Researcher: The target is a YqcI/YcgG family protein with this sequence: MDRFDGCEGTAFGRRPTGTVPDPVKDLVQDQLHGLVSARTFPCLGARSALASGNYLFNVYEDMESADSLLALAEDLRHFAGVRLGMGDFYTHVAAFLEPRMIQDESVWERQLWGLLQRLHDIDESPWDDRFSTDPTSPEFALSFAGLGHLVVTLYPGANRFARRFAWPTLVFNPLEQDRAKFPEDEALLRFQGRIRARDARLQGEVNPALPKTLDDPQAPGFSGAPVTSDWRCPLRVRANPPEKP

The starting minibinder is: MSIYERESLKLGRKYGISDEYVEKTAKFFIKENKDTIDNVEPDNEEFIVGIIVSLAAGEALLLQMAQ

A model of the two together, with the target as the first chain:
């Protein structure tokens, strides 16, 4: 019995934006789904989002290309507009075909924050006033299209197996859902603790890049690489209205 | 041949990646990560195989783009 889909023939969750051919998007999406679906994959939120189809996905040519930046920006605007209809643990997943010669955590750090800066520079929306513009704040979230995100990343040279993937990938997780899902700090800490324990079992040791308390800022962890106590977020946020929790 | 190499070849064929790229990638990955692989729990095989095959696919695609 055929299922009628009067809206689109495309799988829910894949964006048509940009120039990467569908067979390449199929390959990358299938490989990512295979990793996230593995029993031992640490991120429980990502597993839930992918298993239930509560994610949007696209593949872009190159993290440094203007065309890829504009395609990603279009997809993030779309995500912001439809996210509340997606259910629990929703996310946008952005994979890139280039660069792939990222064998050094500091190189990845610069690549990631360079892209996030360029996104911020072209953002036409006010910052999500529920979250801090100050990257040193535990209430910071990277705003785009009026929606604050925490960013989780994968890349080919990652030392942590949980972050190791051939295709540079950014997972944009709206911070609003953490607050809605875990209104009490202890519940959020327990959830994060389970993720940390799963990561440690996968790697054989604790991930030093993860924040230790809810009072620690999240931005230092976006790249997945450990940072020193004197790390400063390279993001320069334009002049802003006052922060609001 | 290690279990990771064998399982990576099986998965790579699903994606149409040549055995040459998969075998080379698997051997390199296992060598470079030997201490970690030797000390992780056995139920991580599926995940590690997924990583290896993704890296092999990247090599195959990169070679096509170089033409």
């Amino acid at each position: 019995m055929d299922r009628f889909d009067g809206c689109e023939g495309t799988a829910f969750g894949r964006r048509p934006t940009g120039t990467v051919p569908d067979p390449v998007k199929d390959l990358v999406q299938d490989q990512l789904h295979g990793l996230v679906s593995a029993r031992t994959f640490p991120c429980l939120g990502a597993r839930s989002a992918l298993a239930s189809g509560n994610y949007l996905f696209n593949v872009y040519e190159d993290m440094e290309s203007a065309d890829s930046l504009l395609a990603l920006a279009e997809d993030l605007r779309h995500f912001a507009g439809v996210r509340l209809g997606m259910g629990d643990f929703y996310t946008h997943v952005a994979a890139f075909l280039e660069p792939r010669m990222i064998q050094d955590e500091s190189v990845w750090e610069r690549q990631l924050w360079g892209l996030l800066q360029r996104l911020h520079d072209i953002d036409e929306s006010p910052w999500d006033d529920r979250f801090s513009t100050d990257p040193t704040s535990p209430e910071f979230a990277l705003s785009f299209a009026g929606l604050g995100h925490l960013v989780v990343t994968l890349y080919p040279g990652a030392n942590r197996f949980a972050r190791r993937f051939a295709w540079p990938t950014l997972v944009f997780n709206p911070l609003e859902q953490d607050r809605a899902k875990f209104p009490e700090d202890e519940a959020l800490l327990r959830f994060q603790g389970r993720i940390r324990a799963r990561d440690a079992r996968l790697q054989g040791e604790v991930n030093p890049a993860l924040p230790k308390t809810l009072d620690d800022p999240q931005a230092p962890g976006f790249s997945g690489a450990p940072v020193t106590s004197d790390w400063r977020c390279p993001l320069r946020v334009r002049a802003n209205p006052p922060e609001k929790p | 041949m290690s279990i990771y190499e064998r399982e990576s070849l099986k998965l790579g064929r699903k994606y149409g990646i040549s055995d040459e790229y998969v075998e080379k990638t698997a051997k390199f990955f296992i060598k470079e990560n030997k201490d970690t692989i030797d000390n992780v729990e056995p139920d991580n095989e599926e995940f590690i195989v997924g990583i290896i095959v993704s890296l092999a696919a990247g090599e195959a695609l990169l070679l096509q783009m170089a033409q």

Modeller: All structures and binding outcomes here are computed predictions, not laboratory measurements.

Researcher: The first step makes S54L and L61K in the binder's third helix. S54 touches target F165 and hydrogen-bonds to the backbone of A166, while L61 lies against target L97 and W167. What happens?

Modeller: The modelled interaction gets much weaker, with no reliable placement of the binder. Leucine cannot make serine's side-chain hydrogen bond, and lysine brings charge to a nonpolar contact. Either could be responsible.

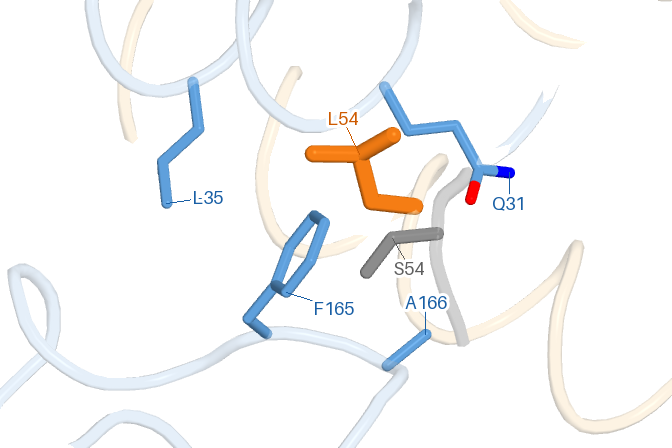
S54L is shown with the old side chain gray, the new one orange, and target Q31, L35, F165 and A166 blue. Dashes in these pictures mark polar contacts in a single prediction; the text goes by what most predictions agree on, which may be fewer bonds.

Researcher: Back on the starting design, what about Y15H? This first-helix tyrosine rests against target L27, D30 and Q31.

Modeller: That weakens the modelled interaction. Histidine hydrogen-bonds to target D30 but loses the broader contact, so in this setting the smaller ring probably covers too little surface.

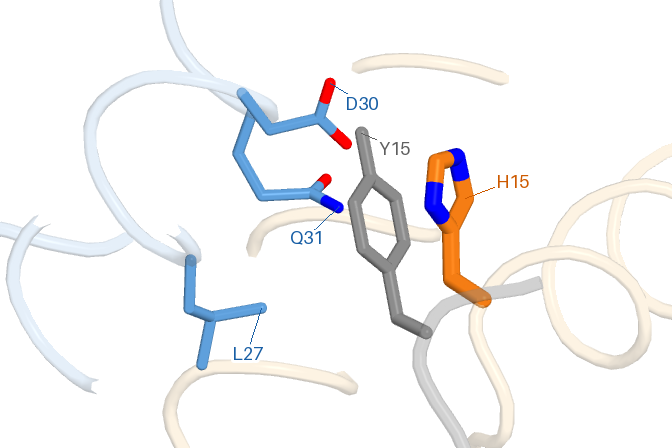
Y15H is shown with target L27, D30 and Q31.

Researcher: And K14R with N44V? K14, in the first helix, grazes target D30. N44, in the third, hydrogen-bonds to target T40 and touches L202.

Modeller: The modelled interaction is weaker, so the starting design stays. R14 forms a salt bridge with target D30, while V44 keeps only target L202. The binder shifts, and its F29 leaves target F161 and R164. Losing the hydrogen bond may matter, but neither mutation is tested alone.

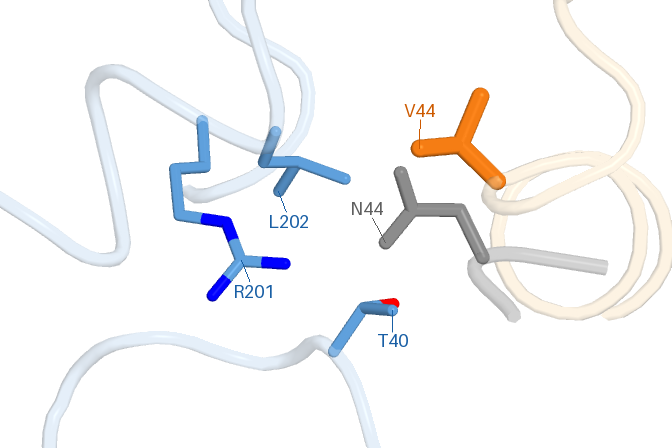
N44V is shown with target T40, R201 and L202.

Researcher: What does F29Q do to the design? It replaces the second-helix ring that meets target F161 and R164.

Modeller: It makes the modelled interaction far weaker, and no dependable binding arrangement emerges. A polar amide may be a poor substitute for that ring, either against the target or in supporting the binder's fold.

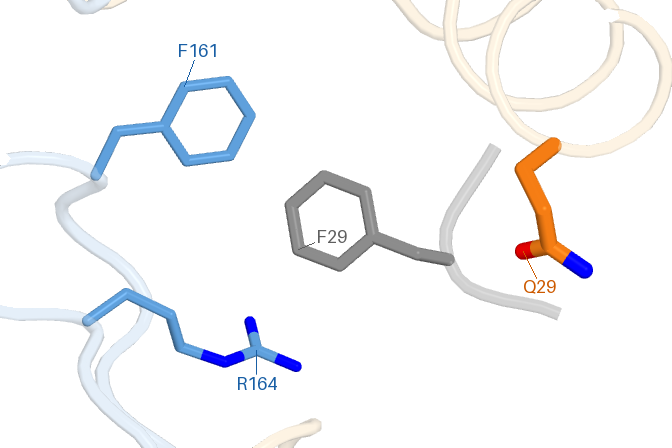
F29Q, laid onto the earlier design's pose, is shown with target F161 and R164.

Researcher: Suppose Y15M comes with I51Q. Y15 touches target L27, D30 and Q31, and I51, in the third helix, touches target F161 and R164.

Modeller: The modelled interaction weakens greatly, and the binder's position becomes uncertain. As with F29Q, glutamine replaces a hydrophobic neighbour of target F161, suggesting that this patch prefers nonpolar partners, though Y15M could contribute.

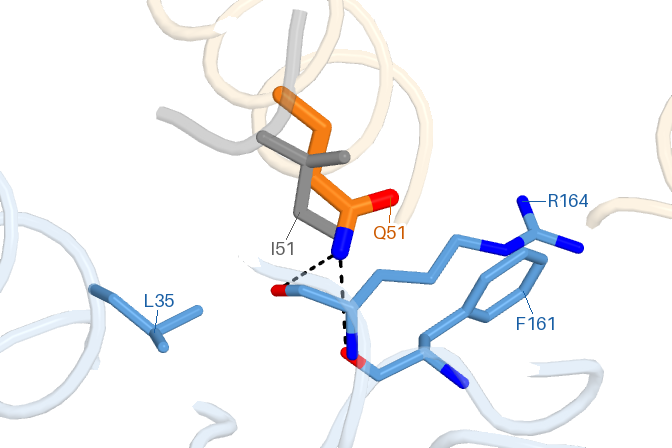
I51Q is shown with target L35, F161 and R164.

Researcher: How does the starting design respond to F47M? This third-helix phenylalanine sits among target L35, A38, F41, F161, A162 and L202.

Modeller: The modelled interaction gets much stronger, making this the best design so far. Methionine retains target L35, A38, F41 and L202. Elsewhere, binder L11 reaches target L27 and binder Y15 hydrogen-bonds to the backbone of target D26, while binder F29 loses its contacts. A slimmer, flexible side chain probably fits this hydrophobic pocket better and lets the binder settle differently.

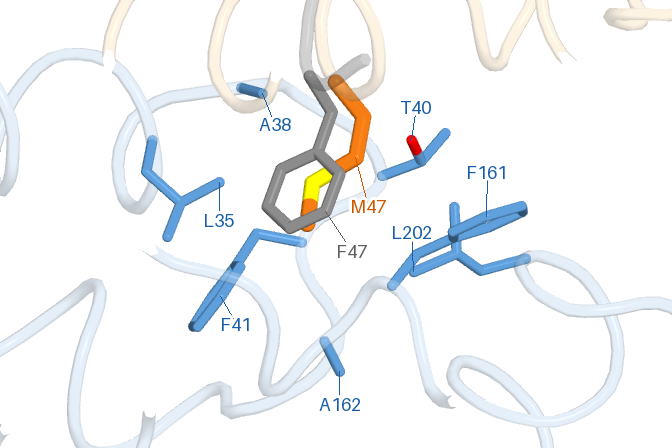
F47M is shown with target L35, A38, F41, F161 and L202.

Researcher: Keeping M47, what about V53M? That third-helix valine only brushes target Q31.

Modeller: A much weaker modelled interaction results. Methionine makes no more of Q31, while binder S54 loses its hydrogen bond to target A166 and binder L55 leaves target P156. The longer side chain may disturb how the helix sits.

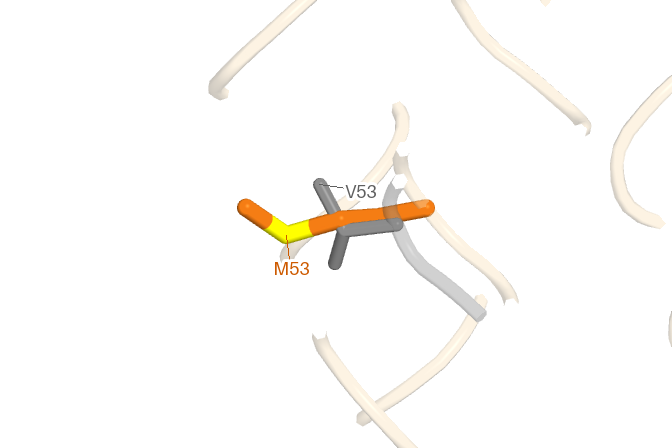
V53M is shown with no target residue near enough to draw.

Researcher: Near that helix's end, L62 touches target R100 and W167. What comes of L62F?

Modeller: The modelled interaction is about the same. Phenylalanine keeps R100 but not W167, so the ring appears to offer no advantage, and leucine stays.

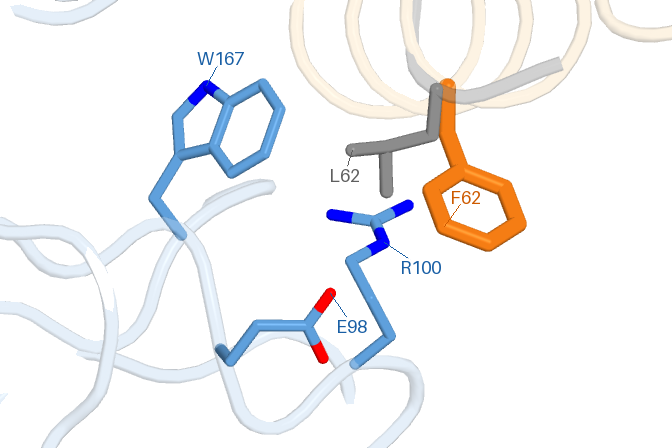
L62F is shown with target E98, R100 and W167.

Researcher: The next step pairs D43E and M47V in the third helix. D43 has a salt bridge with target R39, and M47 contacts target L35, A38, F41 and L202.

Modeller: Together they strengthen the modelled interaction, and both carry forward. E43 trades the salt bridge for contact with target T40, including a hydrogen bond from its own backbone. V47 gives up target L35, adds T40 and keeps the rest. The pocket seems to accept a compact hydrophobic residue, but the gain cannot be assigned to either mutation.

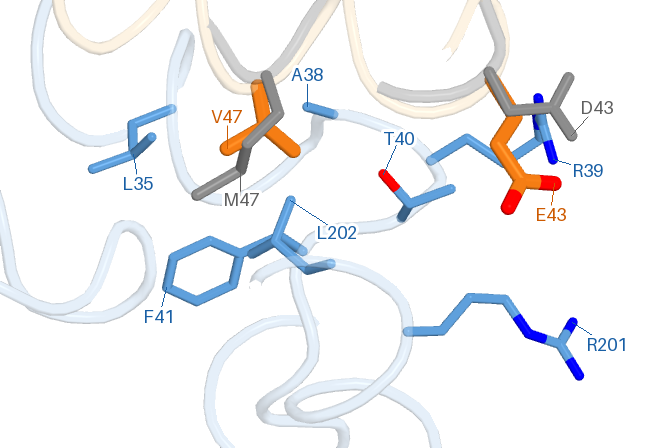
M47V and D43E are shown with target L35, A38, R39, T40, F41 and L202.

Researcher: What about A57T, where the third-helix alanine scarcely reaches target Q31?

Modeller: The modelled interaction gets stronger, and T57 joins the best design so far. Threonine hydrogen-bonds to Q31, which alanine's methyl group cannot do, and that plausibly anchors the helix. Binder L11, K14 and E46 also gain contacts with target F4, E8 and R3, respectively, although binder V47 and L55 lose target T40 and P156.

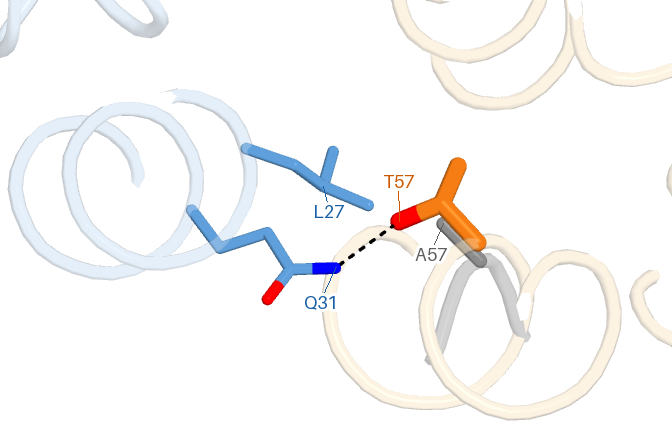
A57T is shown with target L27 and Q31.

Researcher: In the second helix, T36 leans on target F161. Does T36L change anything?

Modeller: The modelled interaction holds steady, so T36 remains. Leucine touches the same ring, and its extra nonpolar surface apparently adds little.

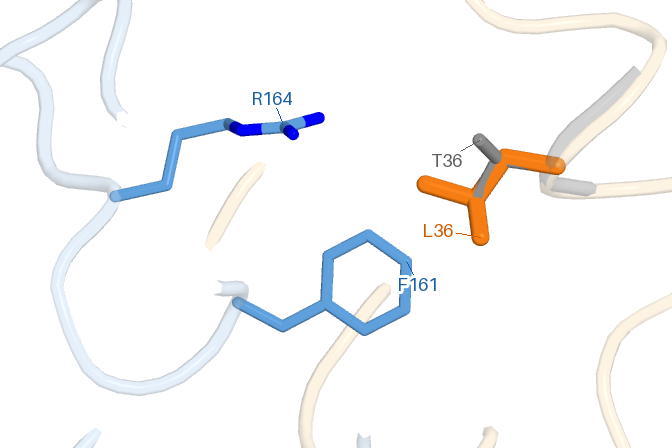
T36L is shown with target F161 and R164.

Researcher: And L55I, at the third-helix leucine beside target A166?

Modeller: There is little change in the modelled interaction. Isoleucine also meets A166, suggesting that this contact tolerates different branching. L55 is kept.

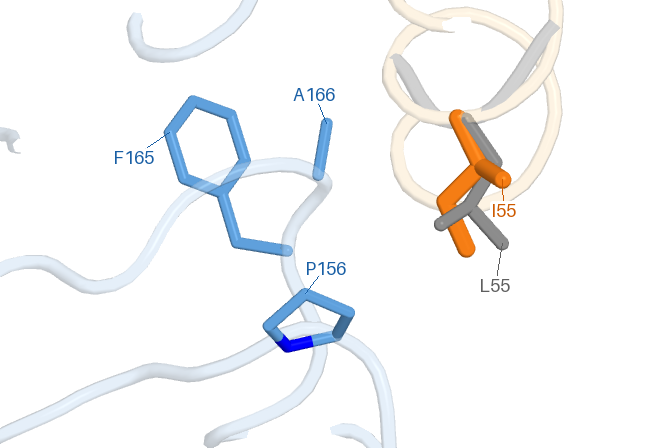
L55I is shown with target P156, F165 and A166.

Researcher: What if that helix takes I48L and L55V together? I48 touches target F161, and L55 touches target A166.

Modeller: The modelled interaction stays roughly level, and neither is adopted. V55 still reaches target A166, L48 has no lasting target contact, and binder L11 picks up target D30. The contact from position 48 may be dispensable, or its loss may be offset.

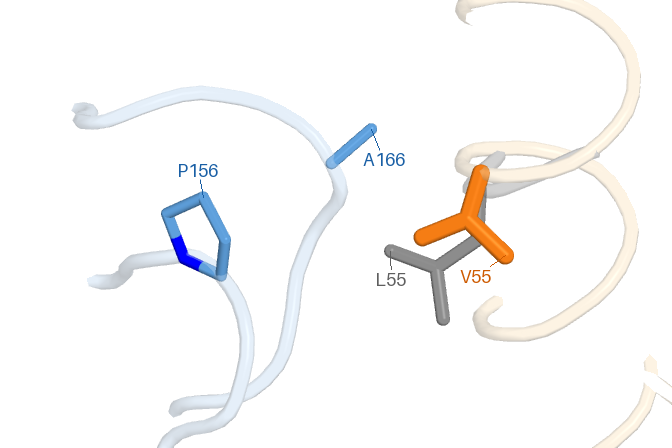
L55V is shown with target P156 and A166.

Researcher: How about Y15H with E59K? Y15 now lies against target D26, L27 and D30, hydrogen-bonding to D30 and the D26 backbone. E59, in the third helix, forms a salt bridge with target R100.

Modeller: The pair leaves the modelled interaction essentially unchanged and is not kept. H15 retains all of tyrosine's contacts except the backbone bond, while K59 has no stable partner. Binder E46 gains a salt bridge with target R39, and binder L11 and K14 add contacts. Histidine sits more fully against the target than it does in the starting design, which may explain why it is tolerated here.

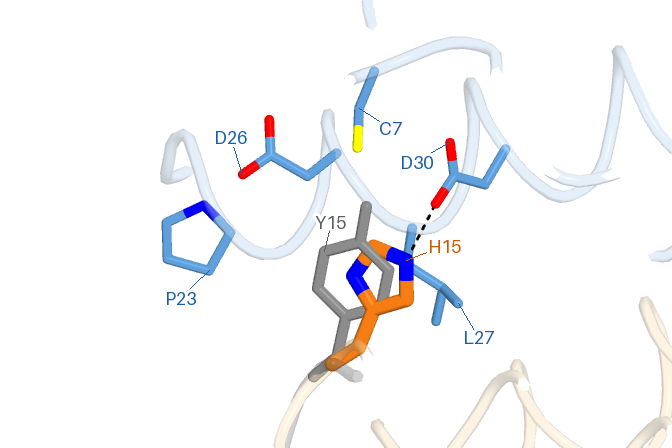
Y15H is shown with target D26, L27 and D30.

Researcher: And N33Y with E59K? N33, in the second helix, has only a glancing contact with target R164, and E59 pairs with target R100.

Modeller: The modelled interaction is comparable, so the best design so far stands. Y33 lies against target R164 and hydrogen-bonds to it, and K59 touches target M101. These and other new third-helix contacts may balance the loss of the salt bridge and of binder Y15's bond to target D26.

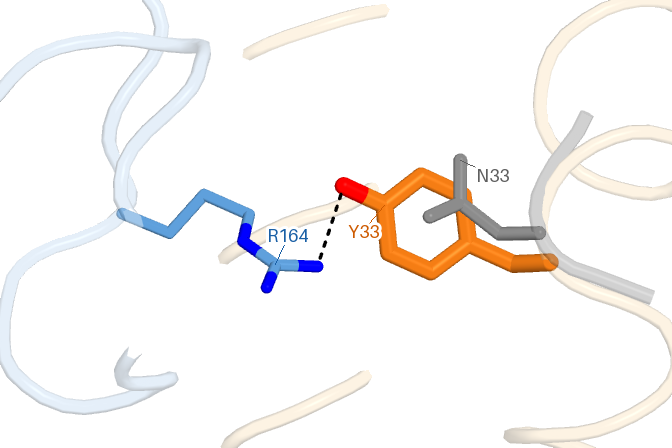
N33Y is shown with target R164.

Researcher: What happens with Y15R alone, replacing the tyrosine that meets target D26, L27 and D30?

Modeller: The modelled interaction gets neither clearly stronger nor weaker, and tyrosine stays. Arginine forms salt bridges with both aspartates and still touches L27, while binder K14 switches from target E8 to D5. Charge pairing seems to substitute for tyrosine's contacts without improving on them.

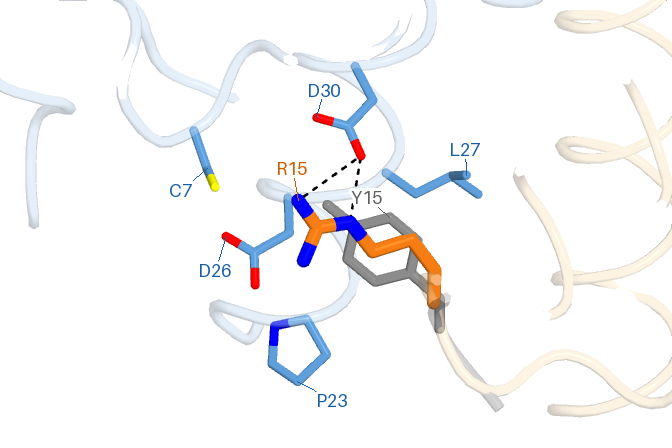
Y15R is shown with target D26, L27 and D30.

Researcher: Which design is best overall?

Modeller: The one carrying D43E, F47V and A57T, whose modelled interaction is much stronger than the starting design's, with a confidently predicted interface. Its sequence is: MSIYERESLKLGRKYGISDEYVEKTAKFFIKENKDTIDNVEPENEEVIVGIIVSLATGEALLLQMAQ

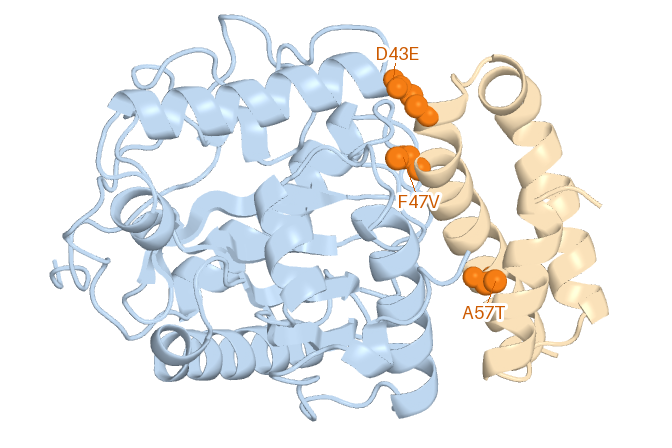
The final complex is shown with the target pale blue, the binder pale orange, and side chains that differ from the start as orange spheres.

Researcher: What does this target want from a binder?

Modeller: The predictions favor an interface carried mainly by the binder's third helix. Position 47 suits a nonpolar side chain smaller than phenylalanine, such as methionine or valine, against target A38, F41 and L202. Position 57 benefits from threonine's hydrogen bond to target Q31. Around these, the best design has polar E43 and N44 at target T40, hydrophobic I51 at target F161, and small S54 bonding to the backbone of target A166, though these positions change only in paired mutations.

On the first helix, binder K14 pairs with target E8 and D30, and position 15 favors a side chain that both covers target L27 and bonds to the nearby aspartates, as tyrosine and arginine do. Binder positions 36, 55 and 62 tolerate the nonpolar replacements tried, without gain.

The predictions argue against methionine at binder position 53 and, at least in the starting design, glutamine at 29 or histidine at 15. With less certainty about the individual causes, they also disfavor removing the hydrogen-bonding groups at 44 and 54, or making 51 polar or 61 charged.